# Mutations in a minibinder against a Bittarella massiliensis DUF3887 protein

Target, the DUF3887 domain-containing protein from Bittarella massiliensis: MQVKKWLGTALALVLALGCLSGCGGKLPEGFSRDEVIAQAKAASQLLEEEDYQGLVACWRPDLRDGQLEEKLHQAWEGLGGPELGERSEYTAEEAVGREDEGGEPYVVVLLIAKYERGKVQYTISLDKEGRLVGFYLK

Starting minibinder, 63 residues: RFDGYEIISIRYIDGKRIFFAKHKENPYDARVALVWNEEKQEIEGVAIFDPKMSEEEVIEYLL

Computed backbone of the complex, before any changes:
């Protein structure tokens, strides 16, 4: 029951992201799909290892205040991340291009990770230099 | 509730409450959004993001 519901929800989310980004599926200039997906997976795995300092180091420097490590820790813990167990697979991987309010391009990577005791949807945003500018968990 | 953070927006969408907050002292720091599920009475999602990202875009990815 839960698997069918989750799979349907994950599929709909991926399709909606693709539709909103347009028909081409094309990333902005300077982004590689394989590279940004690999970078997003590395970031999610730093969180899984509870290496919050390592994850902070991936962020764009102006967003790394003295509280970013605490924010990441509270986010992971607040959603029960440490109790999920081991990851068996990423069941979805997608990348789409976006622009911030200042017109700067960035990429949003969607990952859905399946764990022994749950699932996490990561939405990880990267700038043109491969630095984190957004990190969402649900 | 959000120590050191100021709630700047609350959205009500599909039975969920989404709180957007910024740091009180450092407005250029990453912002936080938190998704509360009204039916389950639990947190369903958290976002940490560049202040230049729109609330609508954040909502799109958290729901």
């Amino acid at each position: 029951m839960q698997v069918k519901k989750w799979l349907g929800t994950a599929l709909a989310l991926v399709l909606a992201l693709g539709c909103l980004s347009g028909c081409g599926g094309k990333l902005p200039e300077g982004f590689s799909r394989d590279e940004v997906i690999a970078q997003a997976k590395a970031a999610s795995q730093l969180l899984e290892e509870e290496d919050y300092q390592g994850l902070v180091a991936c962020w764009r420097p102006d967003l790394r205040d003295g509280q970013l490590e605490e924010k990441l820790h509270q986010a992971w813990e607040g959603l029960g991340g440490p109790e999920l167990g081991e990851r068996s697979e990423y069941t979805a991987e997608e990348a789409v291009g976006r622009e911030d309010e200042g017109g700067e391009p960035y990429v949003v990577v969607l990952l859905i990770a399946k764990y022994e005791r749950g699932k996490v949807q990561y939405t990880i945003s990267l700038d043109k230099e491969g630095r984190l500018v957004g990190f969402y968990l649900k | 509730r959000f120590d050191g953070y100021e709630i700047i927006s609350i959205r009500y969408i599909d039975g969920k409450r989404i709180f957007f907050a910024k740091h009180k002292e450092n407005p250029y720091d990453a912002r936080v959004a938190l998704v509360w599920n009204e039916e389950k009475q639990e947190i369903e999602g958290v976002a940490i993001f560049d202040p230049k990202m729109s609330e609508e875009e954040v909502i799109e990815y958290l729901l």

The site lay along a target strand running from Val133 to Lys138. Binder Val46 and Ile48, in the fourth strand, and Asp50 just beyond it made backbone hydrogen bonds with target Leu137, Phe135 and Val133, respectively. On one side, the binder met a helical surface carrying target Lys71, Leu72, Ala75 and Leu79. On the other, its helix lay across the target's sheet, over Arg98, Tyr106 and Tyr136.

Every structure and binding outcome here was computed, and none was measured. Each design was made from, and compared with, the template, meaning the best design up to that point. Mutations always refer to the binder.

1. According to the prediction, the p.Phe49Pro variant bound far worse than the template. Phe49, in the binder's fourth strand, had rested against target Tyr136, and the variant could not be placed reliably. Proline removes the aromatic ring and also suits a strand poorly, so either effect could have been responsible.

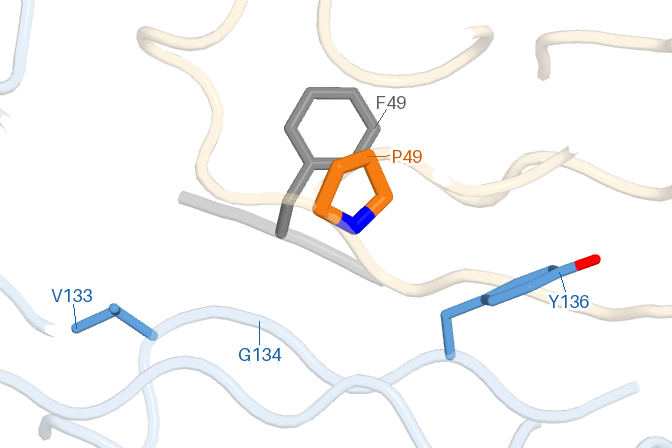
Close-up of p.Phe49Pro, with the old side chain in gray, the new one in orange, and target Val133, Gly134 and Tyr136 in blue. Here and below, any dashes link polar atoms that lie close in one sampled model; the description keeps to bonds found in a majority of the models.

2. With p.Lys52Val, predicted binding came out weaker than for the template. This loop lysine had lain against target Asp100 and made a backbone hydrogen bond with target Glu101. The variant gave no dependable complex, but losing a positive charge beside two acidic residues was a plausible cost.

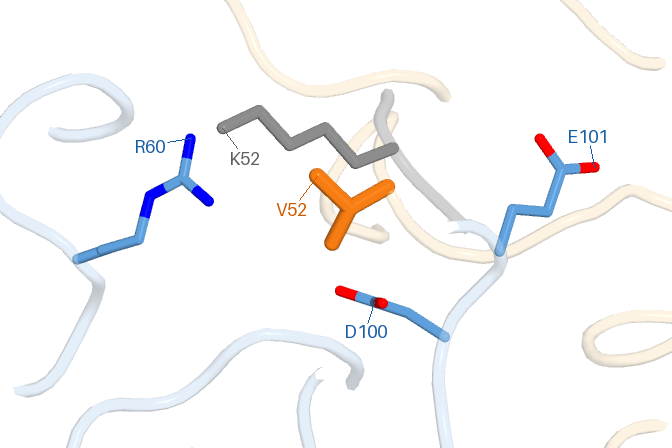
The p.Lys52Val site with target Arg60, Asp100 and Glu101.

3. The p.Ala47Met mutation lowered the computed affinity sharply. Ala47 sat in the pairing strand with its methyl group against target Tyr136. No convincing binding mode emerged with methionine, perhaps because the longer side chain needed more room than the interface offered.

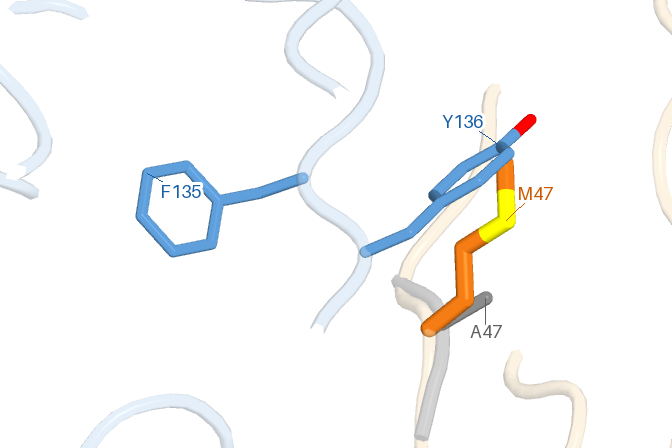
The p.Ala47Met variant laid onto the template's pose, beside target Phe135 and Tyr136.

4. Introducing p.Val46Ser made modelled binding much weaker. In the fourth strand, Val46 had contacted target Ala75 and Leu79 while its backbone paired with target Leu137. The variant's position was uncertain. Serine is small, polar and less inclined to form strands, so it probably served both roles poorly.

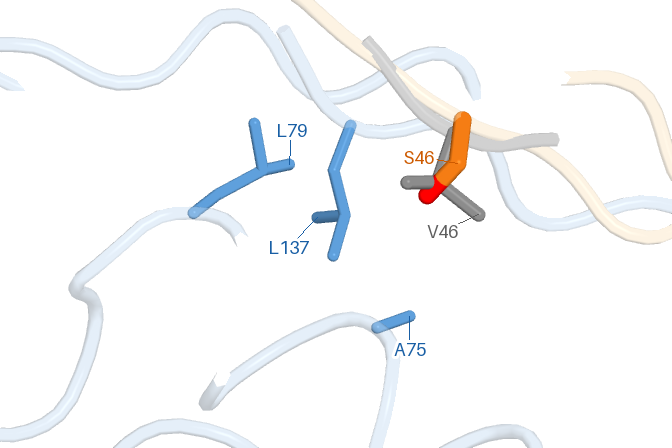
The p.Val46Ser variant superposed on the template's pose, with target Ala75, Leu79 and Leu137.

5. For p.Phe49Met, the predicted verdict was a large destabilization of binding. Methionine replaced the strand's ring contact with target Tyr136 by a flexible hydrophobic chain, and no reliable complex resulted. Since methionine is comfortable in strands, this and the proline result together suggested that the ring itself mattered.

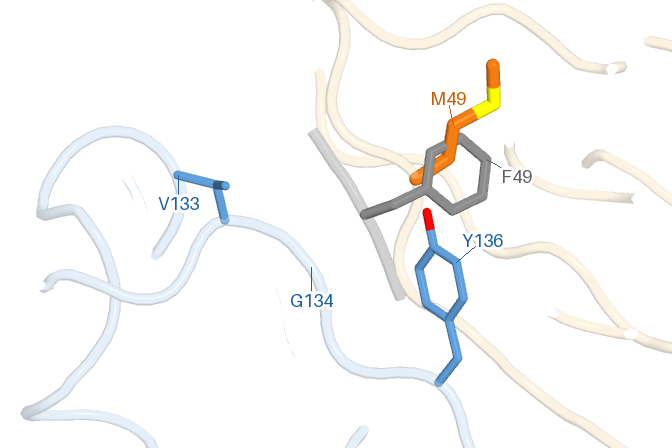
The p.Phe49Met variant overlaid on the template's pose, near target Val133, Gly134 and Tyr136.

6. Against the target, the p.Arg1Leu variant was predicted to perform better than the template. Neither residue made a persistent target contact from the binder's N-terminus, and binder His23 lost its hydrogen bond to target Gln67, so the contacts did not explain the gain. Removing a positive side chain near target Lys71 may have helped. This design became the template.

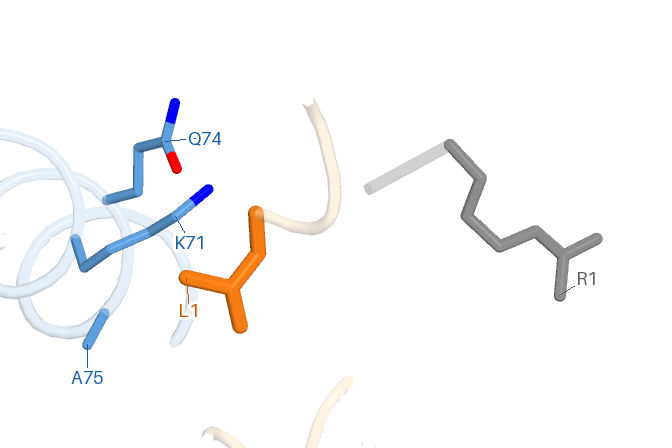
The p.Arg1Leu site, with the old binder laid onto the new pose beside target Lys71, Gln74 and Ala75.

7. The prediction had the p.Asp50Asn variant binding far worse than the template. From its loop, Asp50 had formed a salt bridge with target Arg60, touched target Leu63 and paired with the backbone of target Val133. The variant had no trustworthy placement. Asparagine keeps roughly the same shape without the charge, which suggested that the salt bridge outweighed any repulsion from nearby target Asp100.

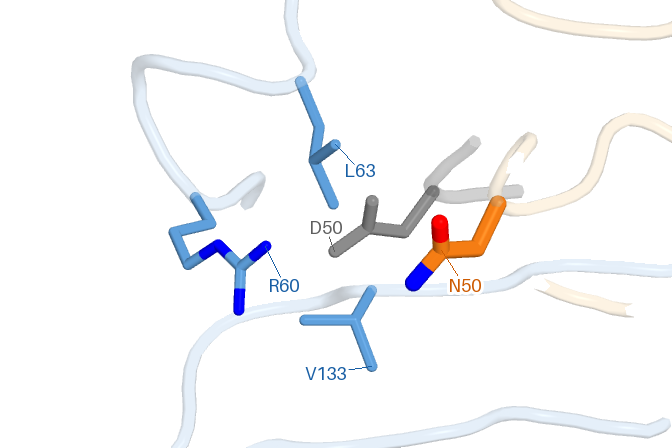
Target Arg60, Leu63 and Val133 around p.Asp50Asn.

8. With p.Phe2Glu, computed binding came out weaker. Phe2, in the N-terminal loop, had only grazed target Lys71, and the variant could not be positioned with confidence. So slight a contact explained little, though the ring may have supported the binder's own structure.

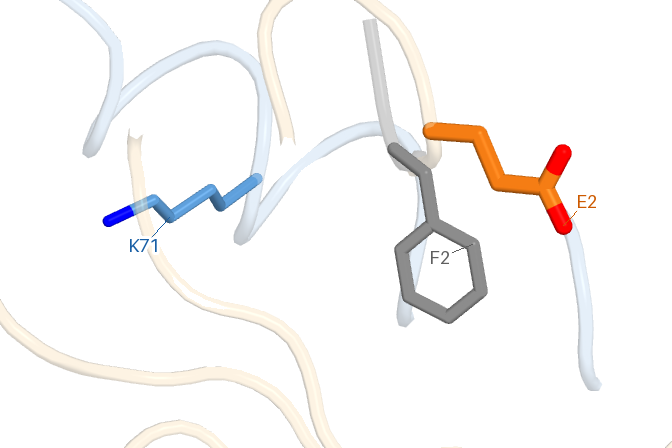
The p.Phe2Glu site next to target Lys71.

9. The p.Met53His mutation raised the predicted affinity greatly. Histidine lay against target Tyr106 and Val133, just as methionine had, from the loop before the binder's helix. Elsewhere, binder Leu1 gained contact with target Gln74, and binder Ala30 made a backbone hydrogen bond with target Leu63. A flat, polar ring may have fitted this partly polar patch better, although its unchanged partners left the reason open. The mutation was carried forward with p.Arg1Leu.

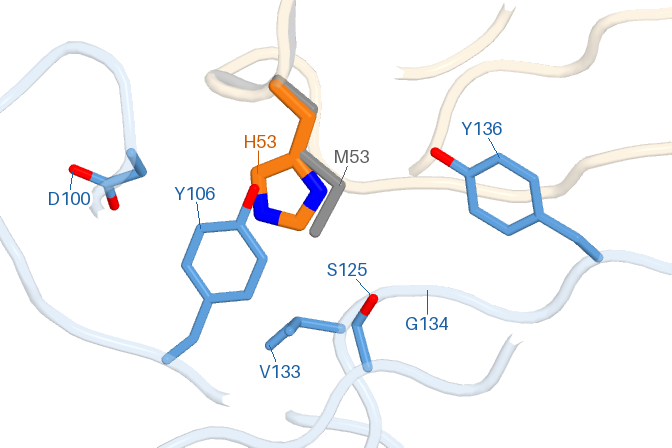
Close-up of p.Met53His among target Asp100, Tyr106, Ser125, Val133 and Tyr136.

10. The p.Val58Leu substitution made modelled binding much weaker. Val58 had met target Tyr136 from the binder's helix, whereas leucine held no consistent target contact. The hydrogen bonds from binder Asp3 to target Lys71 and binder Ala30 to target Leu63 also disappeared, and binder Lys16 came close to the like charge of target Lys138. The larger side chain apparently shifted how the binder sat.

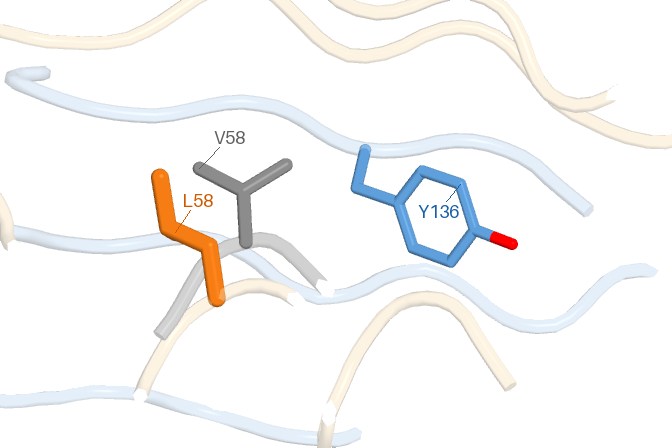
The p.Val58Leu site with target Tyr136.

11. The computed verdict on p.Gly45Asp was that it strongly destabilized binding. Gly45, in the fourth strand, had just brushed target Leu79, Leu137 and Lys138, and the variant yielded no credible complex. Despite the nearby lysine, aspartate probably crowded the strand pairing or put a charge against hydrophobic surface.

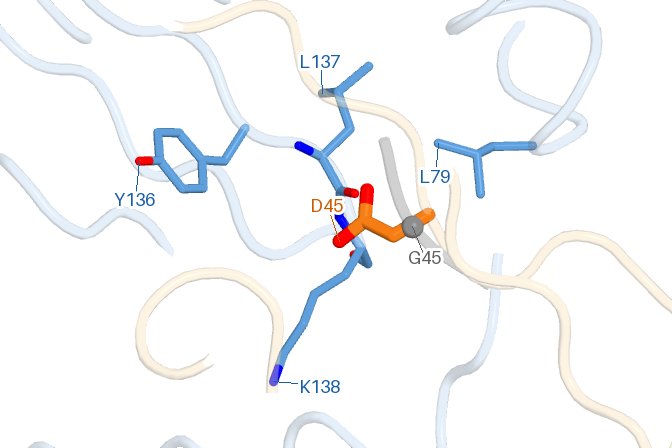
The p.Gly45Asp variant laid onto the template's pose, with target Leu79, Tyr136, Leu137 and Lys138.

12. The p.Asp29Ala variant outperformed the template in predicted binding. Asp29, in a binder loop, had hydrogen-bonded to the backbone of target Asp65, but this held two negative charges close together. Alanine still touched that residue, and relief of the repulsion probably outweighed the lost bond. Binder Leu1 also exchanged its packing against target Gln74 for a backbone hydrogen bond. This design became the template.

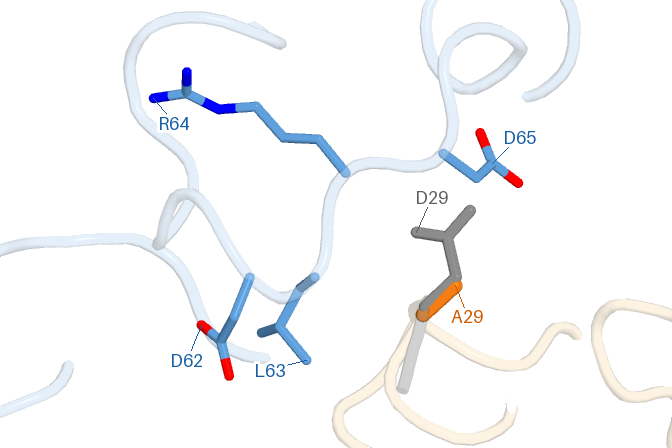
Close-up of p.Asp29Ala beside target Asp62, Leu63, Arg64 and Asp65.

13. According to the prediction, the p.Leu63Tyr variant bound worse than the template. The binder's last residue kept its backbone hydrogen bond to target Lys138, and some packing was added elsewhere, including binder Phe49 against target Tyr136 and binder Tyr61 against target Arg98. These contacts did not account for the decline.

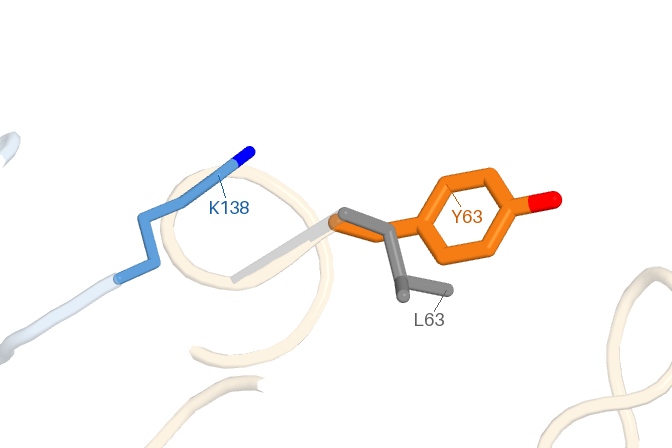
The p.Leu63Tyr site near target Lys138, with the old binder laid onto the new pose.

14. With p.Leu1Met, modelled binding came out about equal to the template's. By now, the N-terminal leucine touched target Lys71 and made backbone hydrogen bonds to it and to target Gln74. Methionine kept the bond to the lysine and lay against the glutamine. Either hydrophobic residue seemed adequate, and leucine was retained.

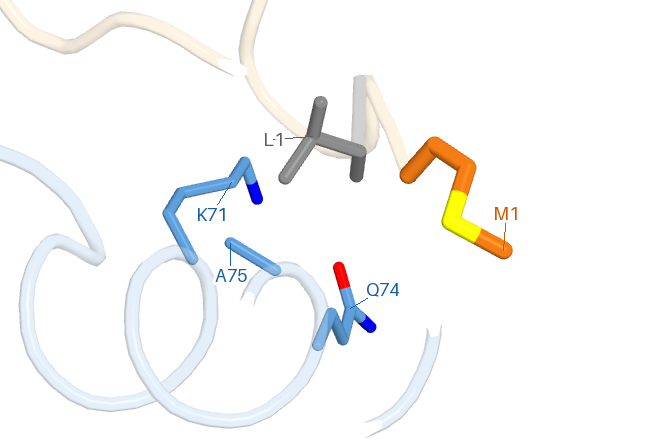
Target Lys71, Gln74 and Ala75 around p.Leu1Met.

15. The p.Glu57Leu mutation lowered the expected affinity severely. From the binder's helix, Glu57 had lain along target Arg98, formed a salt bridge with it and hydrogen-bonded to target Tyr106. Leucine can make neither polar interaction, a likely reason why no well-defined complex was obtained.

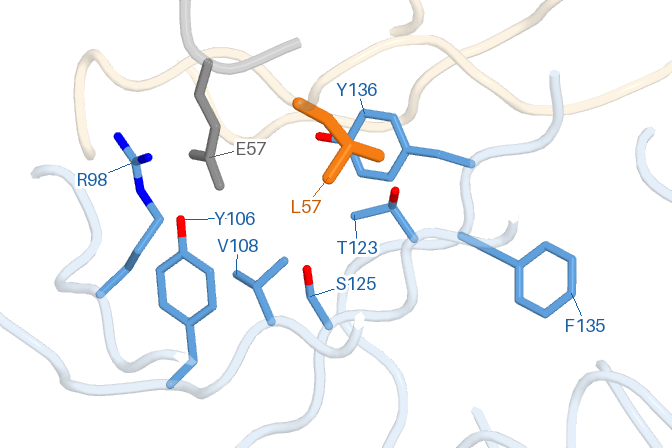
The p.Glu57Leu variant superposed on the template's pose, with target residues including Arg98, Tyr106 and Tyr136.

16. Introducing p.Asp3Glu made essentially no difference to computed binding. Both residues hydrogen-bonded to target Lys71 through the backbone of the N-terminal loop. With the charge preserved, side-chain length presumably mattered little, and the template kept Asp3.

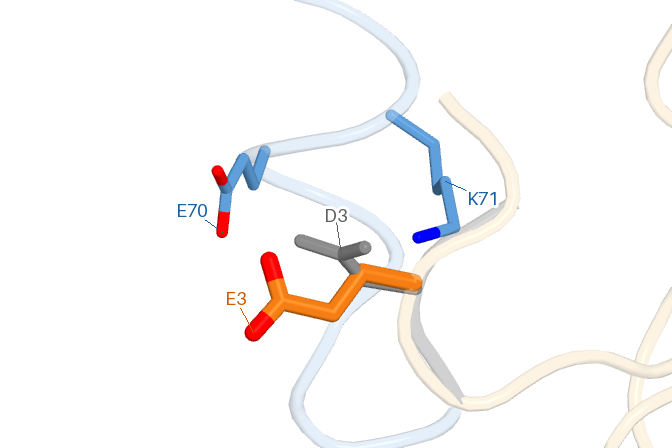
The p.Asp3Glu site with target Glu70 and Lys71.

17. For p.Ala47Leu, the predicted verdict was destabilized binding. Leucine kept the strand's contact with target Tyr136, but binder Val58 lost its own. A new salt bridge between binder Glu44 and target Lys138 did not compensate, nor did a backbone hydrogen bond from binder Leu62 to the tyrosine. As with methionine here, extra bulk seemed to disturb a close fit.

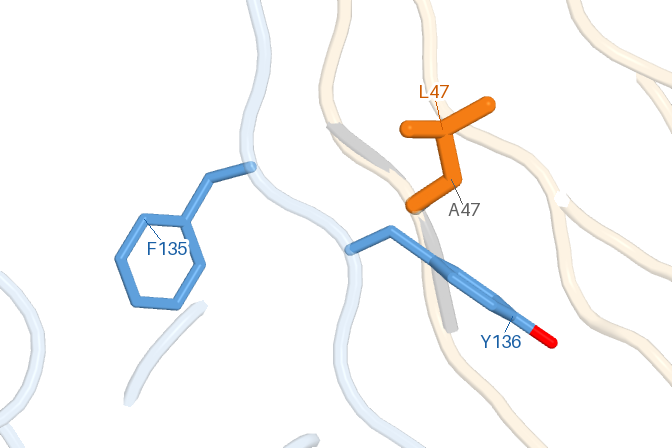
Close-up of p.Ala47Leu beside target Phe135 and Tyr136.

18. Against the target, the p.Glu57Trp variant was predicted to perform worse than the template. Tryptophan still lay against target Arg98, but the salt bridge and the hydrogen bond to target Tyr106 were gone. Binder Glu60, a helical turn away, also lost its salt bridge to that arginine. Contact between the ring and the arginine may explain why the penalty was milder than with leucine.

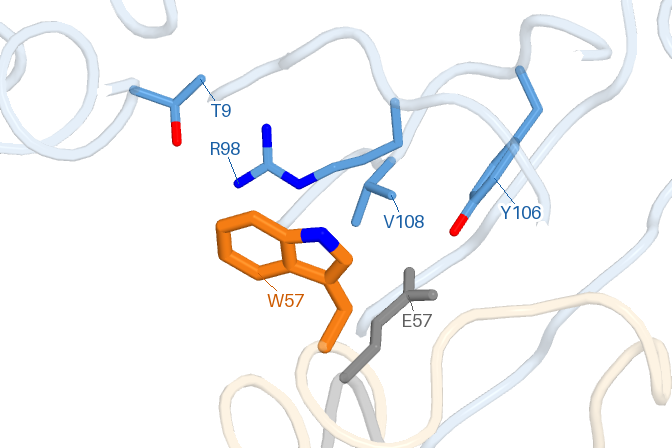
The p.Glu57Trp site with target Thr9, Arg98, Tyr106 and Val108.

The best design overall was design 12, p.Arg1Leu/p.Asp29Ala/p.Met53His. It was predicted to bind far better than the starting minibinder, and its interface was modelled with confidence.

Final sequence: LFDGYEIISIRYIDGKRIFFAKHKENPYAARVALVWNEEKQEIEGVAIFDPKHSEEEVIEYLL

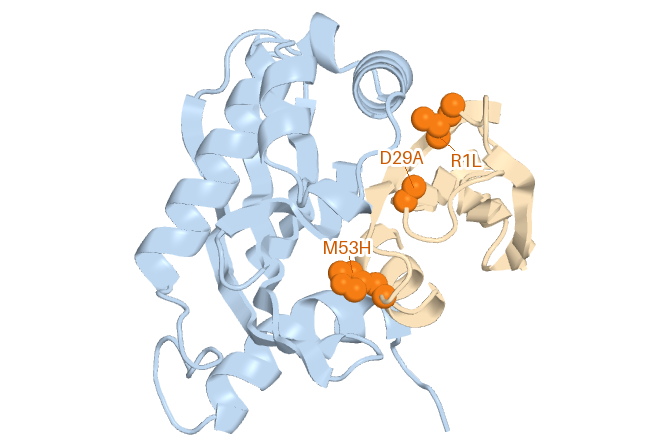
The whole final complex, with the target in pale blue, the binder in pale orange and the side chains that differ from the start as orange spheres.

The predictions favored a binder that paired a strand with target residues 133 to 137. Along that binder strand, they preferred glycine at 45, a hydrophobic valine at 46, a small alanine at 47 and an aromatic ring at 49, although the ring's contact with target Tyr136 did not persist in the final model. Binder Ile48 and Tyr61 also made hydrophobic contacts, but were never varied. Around target Tyr136, larger side chains at binder positions 47 and 58 were disfavored.

The models also favored complementary charges: binder Asp50 against target Arg60, binder Glu57 against target Arg98, and binder Lys52 beside target Asp100 and Glu101. They preferred histidine to methionine at binder position 53, a neutral alanine at 29 facing target Asp65, and leucine or methionine at the N-terminus. On this evidence, the things to avoid were crowding the paired strand, stripping its hydrophobic side chains, neutralizing the acids at 50 and 57, and setting a negative charge against target Asp65.